How does an antibody grip a surface that is both greasy and charged? The site considered here, on the phosphocarrier protein HPr from Bacillaceae, is largely helical, with leucine and valine side chains set among glutamates and lysines. Covering the nonpolar groups means displacing water from their charged neighbours too.

Target sequence: MLEKKITVNNTTGIHARPATKLTTTASKFQSEVQIEYAGRVVNVKSIMGVMSLGVPGGAEVIVRVTGVDEEETLVEMLKLFEDNFGE

Starting antibody Fv: VH: EVQLVQSGAEVKKPGESLKISCKGSGYDFHFFYSGWVRQMPGKGLEWMGIIIPVLDFIRYSPSFQGQVTISADKSISTAYLQWSSLKASDTAMYYCARRRTRPGISYGFDYWGQGTLVTVSS VL: QSVLTQPPSVSGAPGQRVTISCTGSSSNIGGGEDVHWYQQLPGTAPKLLIYGNNYRASGVPDRFSGSKSGTSASLAITGLQSEDEADYYCQSEEAGTYDIVFGGGTKLTVL

Predicted starting complex, target first:
């Protein structure tokens, strides 16, 4: 299991488009992917779960990845945050 | 352009310590794997280990676990290979090489440093 | 002993076709792990030639090709040229651990 704390830098937070990018990217990997925000934990492979978090811009989240490909999975998740989900 | 530039050749005695470097440029260094590969004189390529700086996560070849230390400084885009006590059998060429993270197909080491020749003799 | 087995040497005349084999096991190539190929010209660093079994790296001419079947992979070079004289290495990963493994290398001589 790997985890990394990261800031959501895009001003609108994790709305439908970032949620889709997170889910689509996570679904390419075998590992389980979770995001924790404000004590709530959701499965990133569920777009409804990710949307339900309501993560605003500037918020800090924890990304957790567990599985045989957890290294590559976490790196690809962190790229999305660093790229501000292409926004 | 993508480049990996390694530190210069070293001539050392058994028992001495050594840290060699590999500086990456032209890409986001901390998101790529940096691997170290040994080539003993007249011999083939041997994988020593790999690091992905954004995770601070290192994996060693079983043959080199406990023999060397791999590290990186992402602020200067540099990977390191280090020995605490060199042996004559450490005489070899050492390459660093970059590997992409994958979604889907795996990738090889697409860019290599020029190599660092380490000579250990009394 | 390398985990992946390559012939120590192969040779061919200019214009001919040569192949270089890379034999693994069910724990790597036979387990579905991809194969990559590197060219090492004398006195230089290795260069990626083929990745993902059959994709050519940027700038690699189409006379170089790769394939994989069962527990083995093959690098084919057609239209052999004197500049192709080099050492060639295959590389794969161990399934489960993803430990990187190289073949022992093949010296290609152009006659």
């Amino acid at each position: 299991m790997l985890e990394k704390k990261i800031t959501v830098n895009n001003t609108t937070g994790i709305h439908a488009r970032p949620a889709t990018k997170l889910t689509t990217t996570a679904s390419k990997f075998q590992s389980e992917v979770q995001i924790e925000y404000a004590g709530r934990v959701v499965n990133v492979k569920s777009i409804m779960g990710v949307m339900s978090l309501g993560v605003p811009g500037g918020a800090e989240v924890i990304v957790r990845v567990t599985g045989v490909d957890e290294e590559e999975t976490l790196v690809e998740m962190l790229k999305l945050f660093e790229d501000n989900f292409g926004e | 352009e993508v480049q990996l530039v390694q530190s210069g050749a070293e001539v050392k005695k058994p028992g001495e310590s050594l840290k060699i470097s590999c500086k990456g440029s032209g890409y986001d260094f901390h998101f790529f794997y940096s691997g170290w590969v040994r080539q003993m004189p007249g011999k083939g390529l041997e994988w020593m280990g790999i690091i992905i700086p954004v995770l601070d996560f290192i994996r060693y070849s079983p043959s080199f676990q406990g023999q060397v230390t791999i590290s990186a400084d992402k602020s200067i885009s540099t990977a390191y290979l280090q020995w605490s006590s060199l042996k004559a059998s450490d005489t070899a060429m050492y390459y660093c090489a970059r590997r992409r993270t994958r979604p889907g197909i795996s990738y090889g080491f697409d860019y290599w440093g020029q190599g660092t020749l380490v000579t250990v003799s009394s | 002993q390398s985990v992946l087995t390559q012939p120590p040497s192969v040779s061919g005349a200019p214009g001919q076709r040569v192949t270089i084999s890379c034999t693994g096991s069910s724990s790597n190539i036979g387990g579905g792990e991809d194969v990559h190929w590197y060219q090492q010209l004398p006195g230089t660093a290795p260069k990626l030639l083929i990745y993902g079994n059959n994709y050519r790296a940027s700038g690699v001419p189409d006379r170089f090709s790769g394939s994989k079947s069962g527990t083995s992979a093959s690098l084919a070079i057609t239209g052999l040229q004197s500049e192709d004289e080099a050492d060639y290495y295959c590389q794969s990963e161990e399934a489960g651990t993803y430990d990187i493994v190289f073949g022992g290398g093949t010296k290609l001589t152009v006659l």

All complexes here are computed models, and all binding outcomes are predictions rather than measurements. HC and LC mark the binder's heavy and light chains, each numbered sequentially. Every candidate is made from the working design, the best so far, and compared with it.

## Candidate 1: LC 98

We begin with lysine in place of LC Tyr98, a CDR-L3 residue that rests against target Val68. Predicted affinity, with the starting design as reference, increases greatly. The lysine hydrogen-bonds to the backbone of Val68, and HC Ile52 gains contact with target Glu71. A positive hydrogen-bond donor probably suits this acidic neighbourhood. This becomes the working design.

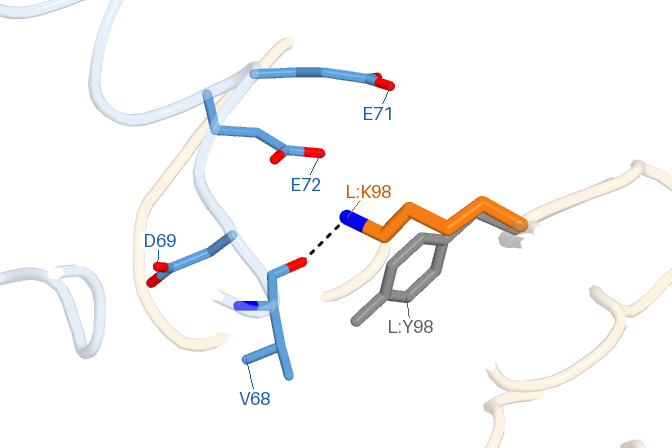
Lysine (orange) in place of LC Tyr98 (gray), with target Val68, Asp69, Glu71 and Glu72 in blue. In every panel, a dashed line is a polar contact in that particular model; the text goes by what most predictions agree on, which may be fewer bonds.

## Candidate 2: HC 30, 31 and 103

Next come lysine in place of HC His30, aspartate in place of HC Phe31 and valine in place of HC Pro103. In CDR-H1, His30 hydrogen-bonds to target Glu82, while Phe31 covers target Val75, Lys79 and Glu82. Pro103, in CDR-H3, touches target Phe29.

With these mutations, the binder is predicted to bind more loosely. Lys30 forms a salt bridge with Glu82 and Val103 still meets Phe29, but HC Ile52 leaves target Glu71. Asp31 keeps only the Lys79 contact and puts negative charge near Glu82. It is a plausible cause, though not isolated here. None is kept.

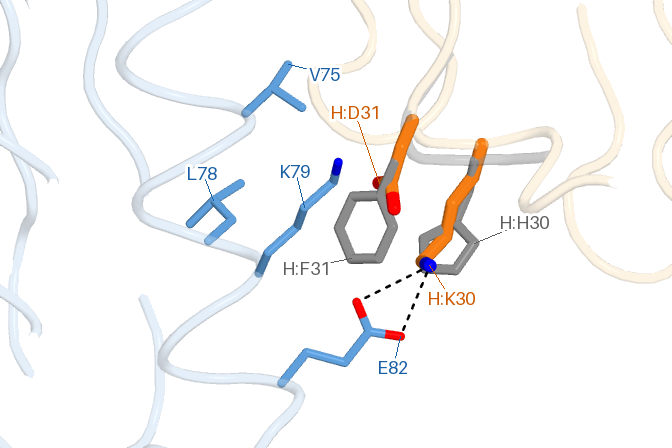
Aspartate in place of HC Phe31 and lysine in place of HC His30, with target Val75, Leu78, Lys79 and Glu82.

## Candidate 3: HC 55

Consider tryptophan in place of HC Leu55, which reaches from CDR-H2 to target Glu71, Leu74 and Val75. The affinity prediction is a steep decline from the working design. The variant cannot be placed reliably, so its contacts are unknown; the indole may simply be too bulky. Leucine stays.

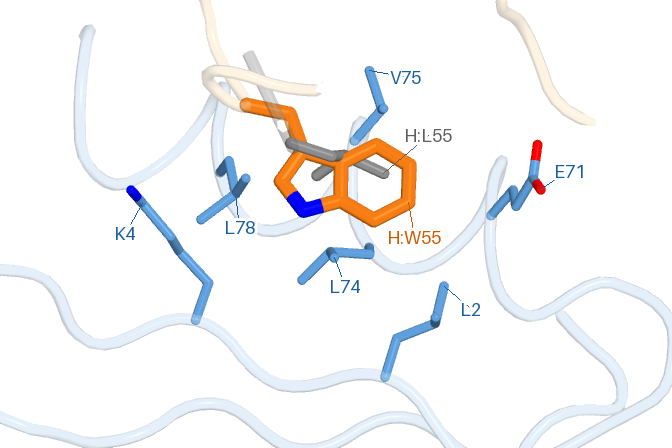
Tryptophan in place of HC Leu55, with target Glu71, Leu74, Val75 and Leu78.

## Candidate 4: HC 31

Serine goes in place of HC Phe31, whose ring lies across target Val75, Lys79 and Glu82. Computed affinity following this mutation decreases sharply. Serine reaches only Lys79, suggesting that a small polar group cannot replace the ring's broad cover of the helix. Phenylalanine stays.

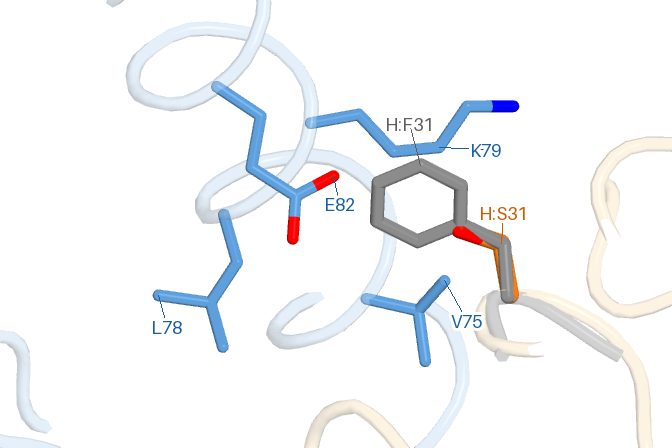
Serine in place of HC Phe31, with target Val75, Leu78, Lys79 and Glu82.

## Candidate 5: HC 54

Now take methionine in place of HC Val54, a CDR-H2 residue touching target Leu78. With this change, the binder is expected to hold the target more loosely. Methionine keeps Leu78 and also reaches target Glu82, so lost contacts do not explain the result. Immobilizing a flexible chain may cost more than it returns. Valine stays.

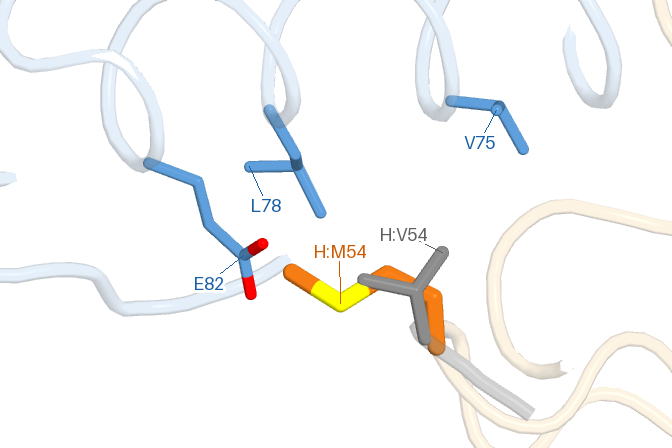
Methionine in place of HC Val54, with target Val75, Leu78 and Glu82.

## Candidate 6: HC 30

Lysine in place of HC His30 now appears alone, replacing a hydrogen-bond partner of target Glu82. The affinity prediction is an improvement over the working design. Lysine forms a salt bridge with Glu82, probably benefiting from a full positive charge that histidine seldom carries at neutral pH. The mutation is kept, and candidate 2's decline points to its other changes.

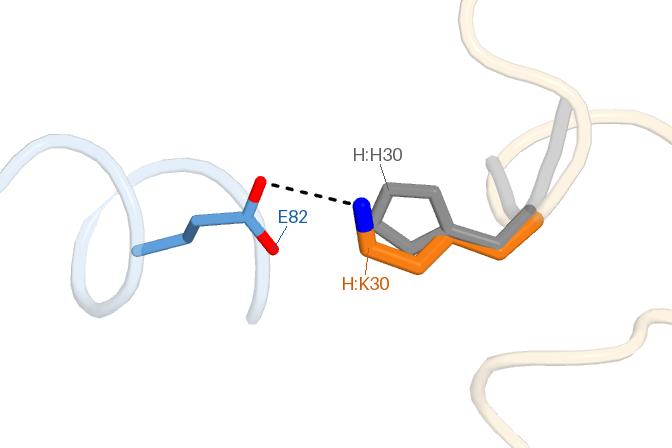
Lysine in place of HC His30, with target Glu82.

## Candidate 7: HC 33

Asparagine goes in place of HC Tyr33, a CDR-H1 residue that hydrogen-bonds to target Glu71 and Glu72 and leans on Glu71. Modelled affinity, relative to the working design, decreases. Asparagine makes no lasting contact: it can donate hydrogen bonds, but appears too short to deliver them. Tyrosine stays.

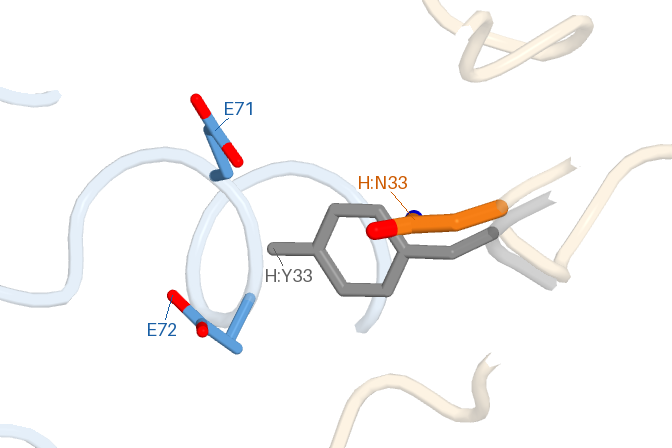
Asparagine in place of HC Tyr33, with target Glu71 and Glu72.

## Candidate 8: HC 30

Here asparagine stands in place of HC Lys30, the salt-bridge partner of target Glu82. Once this change is made, the binder is predicted to bind more loosely. Asparagine has no stable target contact, presumably lacking both the reach and the charge. Lysine stays.

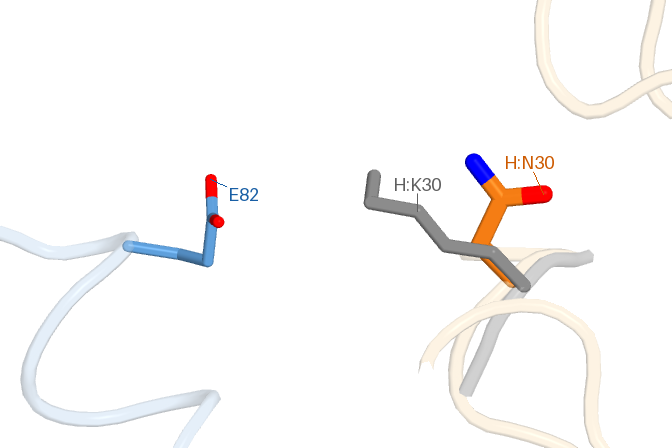
Asparagine in place of HC Lys30, with target Glu82.

## Candidate 9: HC 31, 33 and 103

This candidate has methionine in place of HC Phe31, alanine in place of HC Tyr33 and arginine in place of HC Pro103. On the target, the phenylalanine covers Val75, Leu78, Lys79 and Glu82, the tyrosine bonds to Glu71 and Glu72, and the proline touches Phe29.

The affinity prediction is a large decline. Met31 retains only Lys79, Ala33 loses steady contact, and Arg103 forms a salt bridge with Glu72. The binder also shifts: HC Arg99, Thr101 and Arg102 engage target Glu71 as HC Phe57 and Arg59 leave it. New ion pairs apparently cannot replace the original fit, though no single mutation can be blamed. All are discarded.

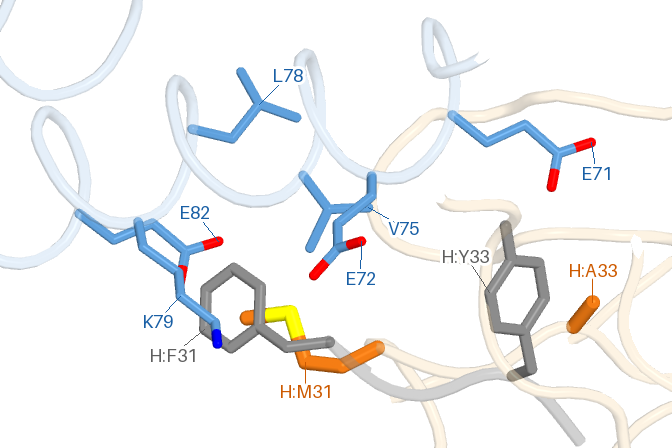
Methionine in place of HC Phe31 and alanine in place of HC Tyr33, with target Glu71, Glu72, Val75, Leu78, Lys79 and Glu82.

## Candidate 10: LC 95

Valine goes in place of LC Ala95, a CDR-L3 residue without a stable target contact. Predicted affinity is roughly maintained. Valine also stays clear of the target, which probably explains the indifference. The working design keeps alanine.

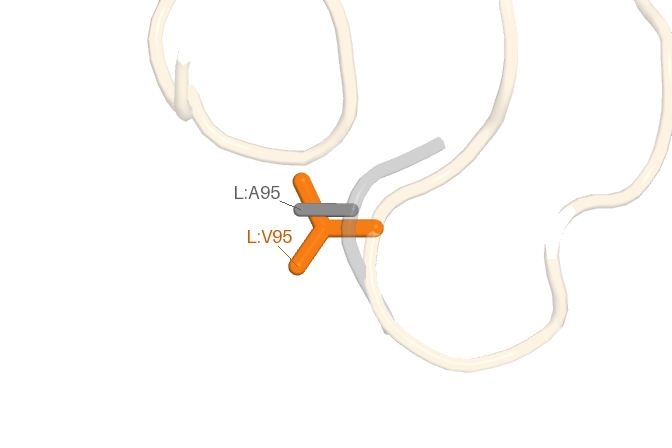
Valine in place of LC Ala95, with no target residue near enough to show.

## Candidate 11: HC 31, 55 and 59

We combine valine in place of HC Phe31, phenylalanine in place of HC Leu55 and glutamine in place of HC Arg59. Phe31 covers target Val75, Leu78, Lys79 and Glu82; Leu55 meets target Leu74, Val75 and Leu78; and Arg59, in CDR-H2, pairs with target Glu71.

So altered, the binder is expected to bind far more loosely. No dependable arrangement emerges for the complex. Reshaping the nonpolar surface while removing a charge partner may be responsible, but the effects cannot be separated. None is kept.

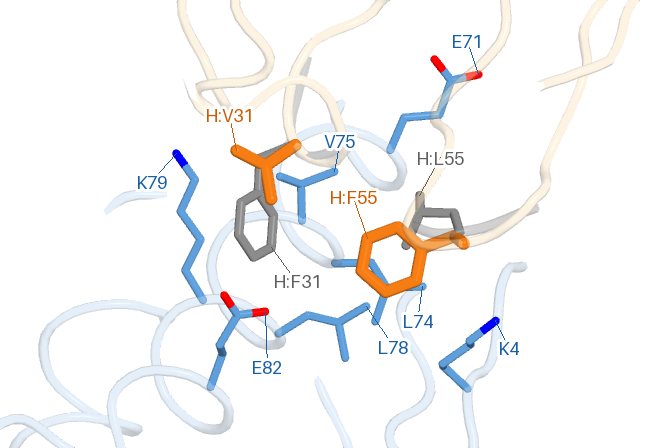
Phenylalanine in place of HC Leu55 and valine in place of HC Phe31, overlaid on the earlier pose with target Glu71, Leu74, Val75, Leu78, Lys79 and Glu82.

## Candidate 12: HC 31

Threonine goes in place of HC Phe31, the ring over target Val75, Leu78, Lys79 and Glu82. The affinity prediction is a steep decline from the working design. Threonine touches Val75 and Lys79 but seems too short to span the rest. Phenylalanine stays.

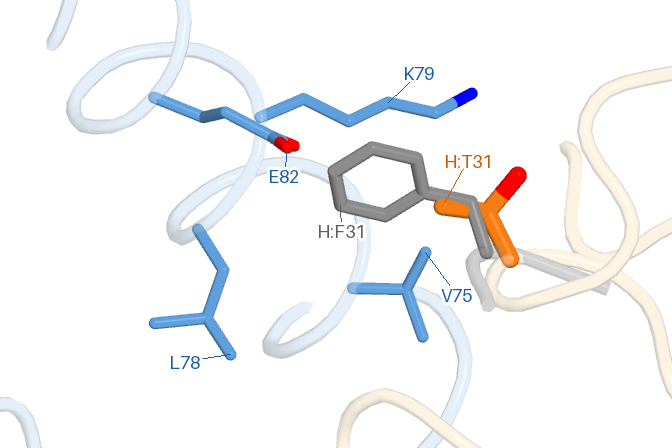
Threonine in place of HC Phe31, with target Val75, Leu78, Lys79 and Glu82.

## Candidate 13: HC 102

Consider glycine in place of HC Arg102, a CDR-H3 residue with no persistent target contact. Computed affinity following the mutation increases. Glycine only grazes target Phe29 and Glu72, and HC Ile52 loses target Glu71, so contacts do not explain the gain. Perhaps a more flexible loop settles more easily. Glycine joins the working design.

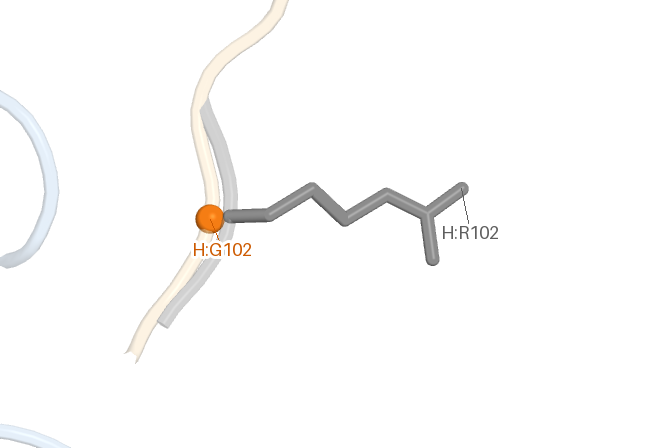
Glycine in place of HC Arg102, with no target residue near enough to show.

## Candidate 14: HC 54, 55 and 103

Here we have leucine in place of HC Val54, asparagine in place of HC Leu55 and glutamate in place of HC Pro103. Val54 touches target Leu78 and makes a backbone hydrogen bond to target Lys4. Leu55 meets target Glu71, Leu74 and Val75, and Pro103 rests on target Lys28 and Phe29.

With these mutations, the binder is predicted to bind much more loosely. Its position is too uncertain to assign contacts. A polar amide facing nonpolar side chains is one possible cause among several. The working design is unchanged.

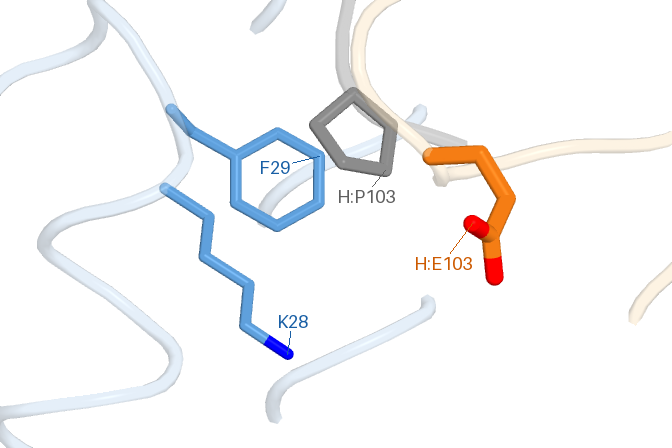
Glutamate in place of HC Pro103, overlaid on the earlier pose with target Lys28 and Phe29.

## Candidate 15: HC 57 and 101, LC 55

This candidate has valine in place of HC Phe57, alanine in place of HC Thr101 and asparagine in place of LC Tyr55. Phe57 (CDR-H2) contacts target Leu2 and Glu71, Thr101 (CDR-H3) contacts target Glu72, and Tyr55 (CDR-L2) has no steady target partner.

The affinity prediction is an improvement over the working design. Val57 merely brushes Leu2 and Glu71, Ala101 meets target Glu72 and Val75, and LC Asn55 remains unengaged. HC Val54 loses its backbone bond to target Lys4. These contacts offer no clear explanation, and all three mutations are carried forward together.

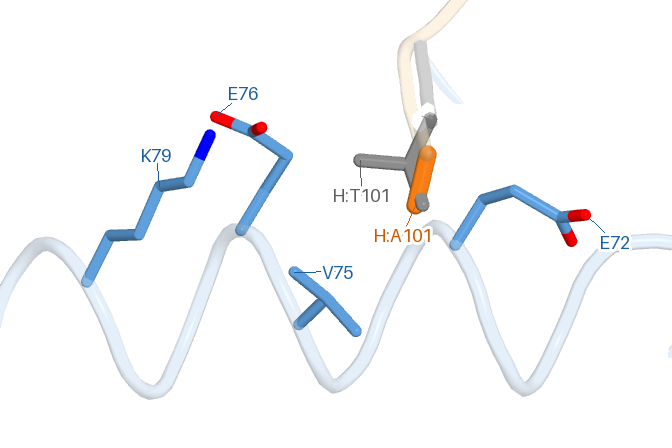
Alanine in place of HC Thr101, with target Glu72, Val75, Glu76 and Lys79.

## Candidate 16: HC 31

Glutamine goes in place of HC Phe31, which still covers target Val75, Leu78, Lys79 and Glu82. Modelled affinity, with the working design as reference, decreases. Glutamine touches Lys79 and hydrogen-bonds to Glu82, while HC Val54 loses Leu78. The new bond may partly offset the missing nonpolar cover. Phenylalanine stays.

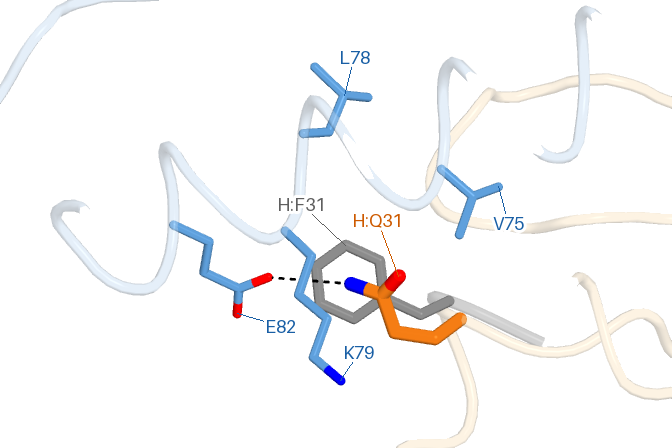
Glutamine in place of HC Phe31, with target Val75, Leu78, Lys79 and Glu82.

## Candidate 17: HC 101

Threonine returns in place of HC Ala101, which touches target Glu72 and Val75. After this reversal, the binder is predicted to bind about as before. Threonine makes the same contacts, suggesting that candidate 15's gain comes from HC Val57, LC Asn55 or both. Alanine is retained.

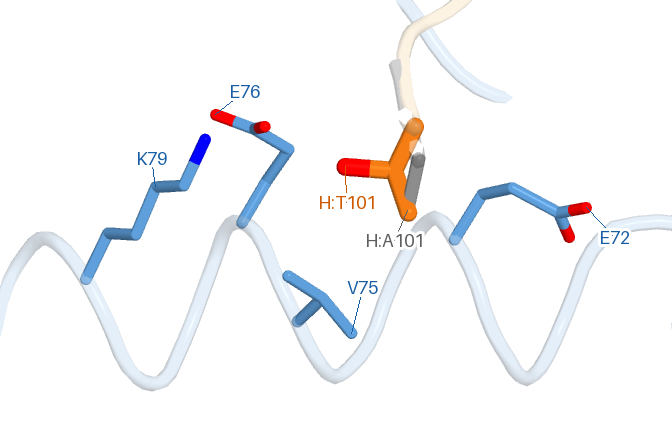
Threonine in place of HC Ala101, with target Glu72, Val75, Glu76 and Lys79.

## What the predictions favor

The best design is candidate 15, predicted to bind far better than the start. It carries the new residues HC Lys30, Val57, Ala101 and Gly102, and LC Asn55 and Lys98.

Final sequence: VH: EVQLVQSGAEVKKPGESLKISCKGSGYDFKFFYSGWVRQMPGKGLEWMGIIIPVLDVIRYSPSFQGQVTISADKSISTAYLQWSSLKASDTAMYYCARRRAGPGISYGFDYWGQGTLVTVSS VL: QSVLTQPPSVSGAPGQRVTISCTGSSSNIGGGEDVHWYQQLPGTAPKLLIYGNNNRASGVPDRFSGSKSGTSASLAITGLQSEDEADYYCQSEEAGTKDIVFGGGTKLTVL

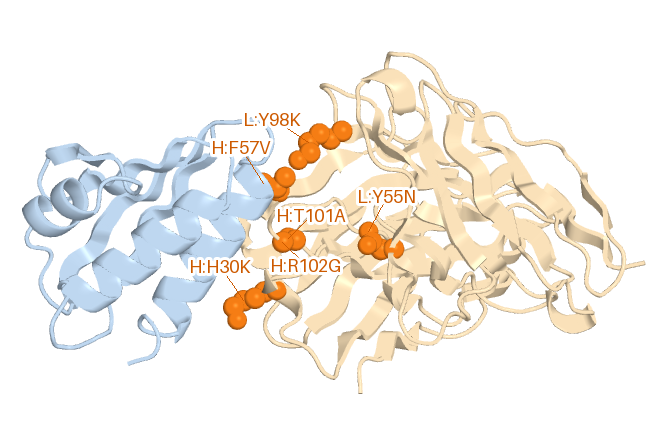
The final complex, with the target pale blue, the binder pale orange and side chains that differ from the start as orange spheres.

The predictions favor a fitted nonpolar centre over target Leu74, Val75 and Leu78: a broad aromatic ring at HC 31, leucine at HC 55, valine at HC 54 and isoleucine at HC 52. Around it they favor long donors and positive charges. HC Lys30, Arg59 and Arg99 pair with target Glu82, Glu71 and Glu72 respectively, although neither arginine is tested alone. HC Tyr33 bonds to target Glu71 and Glu72, and LC Lys98 to the backbone of target Val68. In CDR-H3, glycine is preferred to arginine at HC 102, while HC 101 accepts alanine or threonine.

The models argue against small or polar residues at HC 31, methionine at HC 54, tryptophan at HC 55, and side chains at HC 30 or 33 too short to reach the target's glutamates.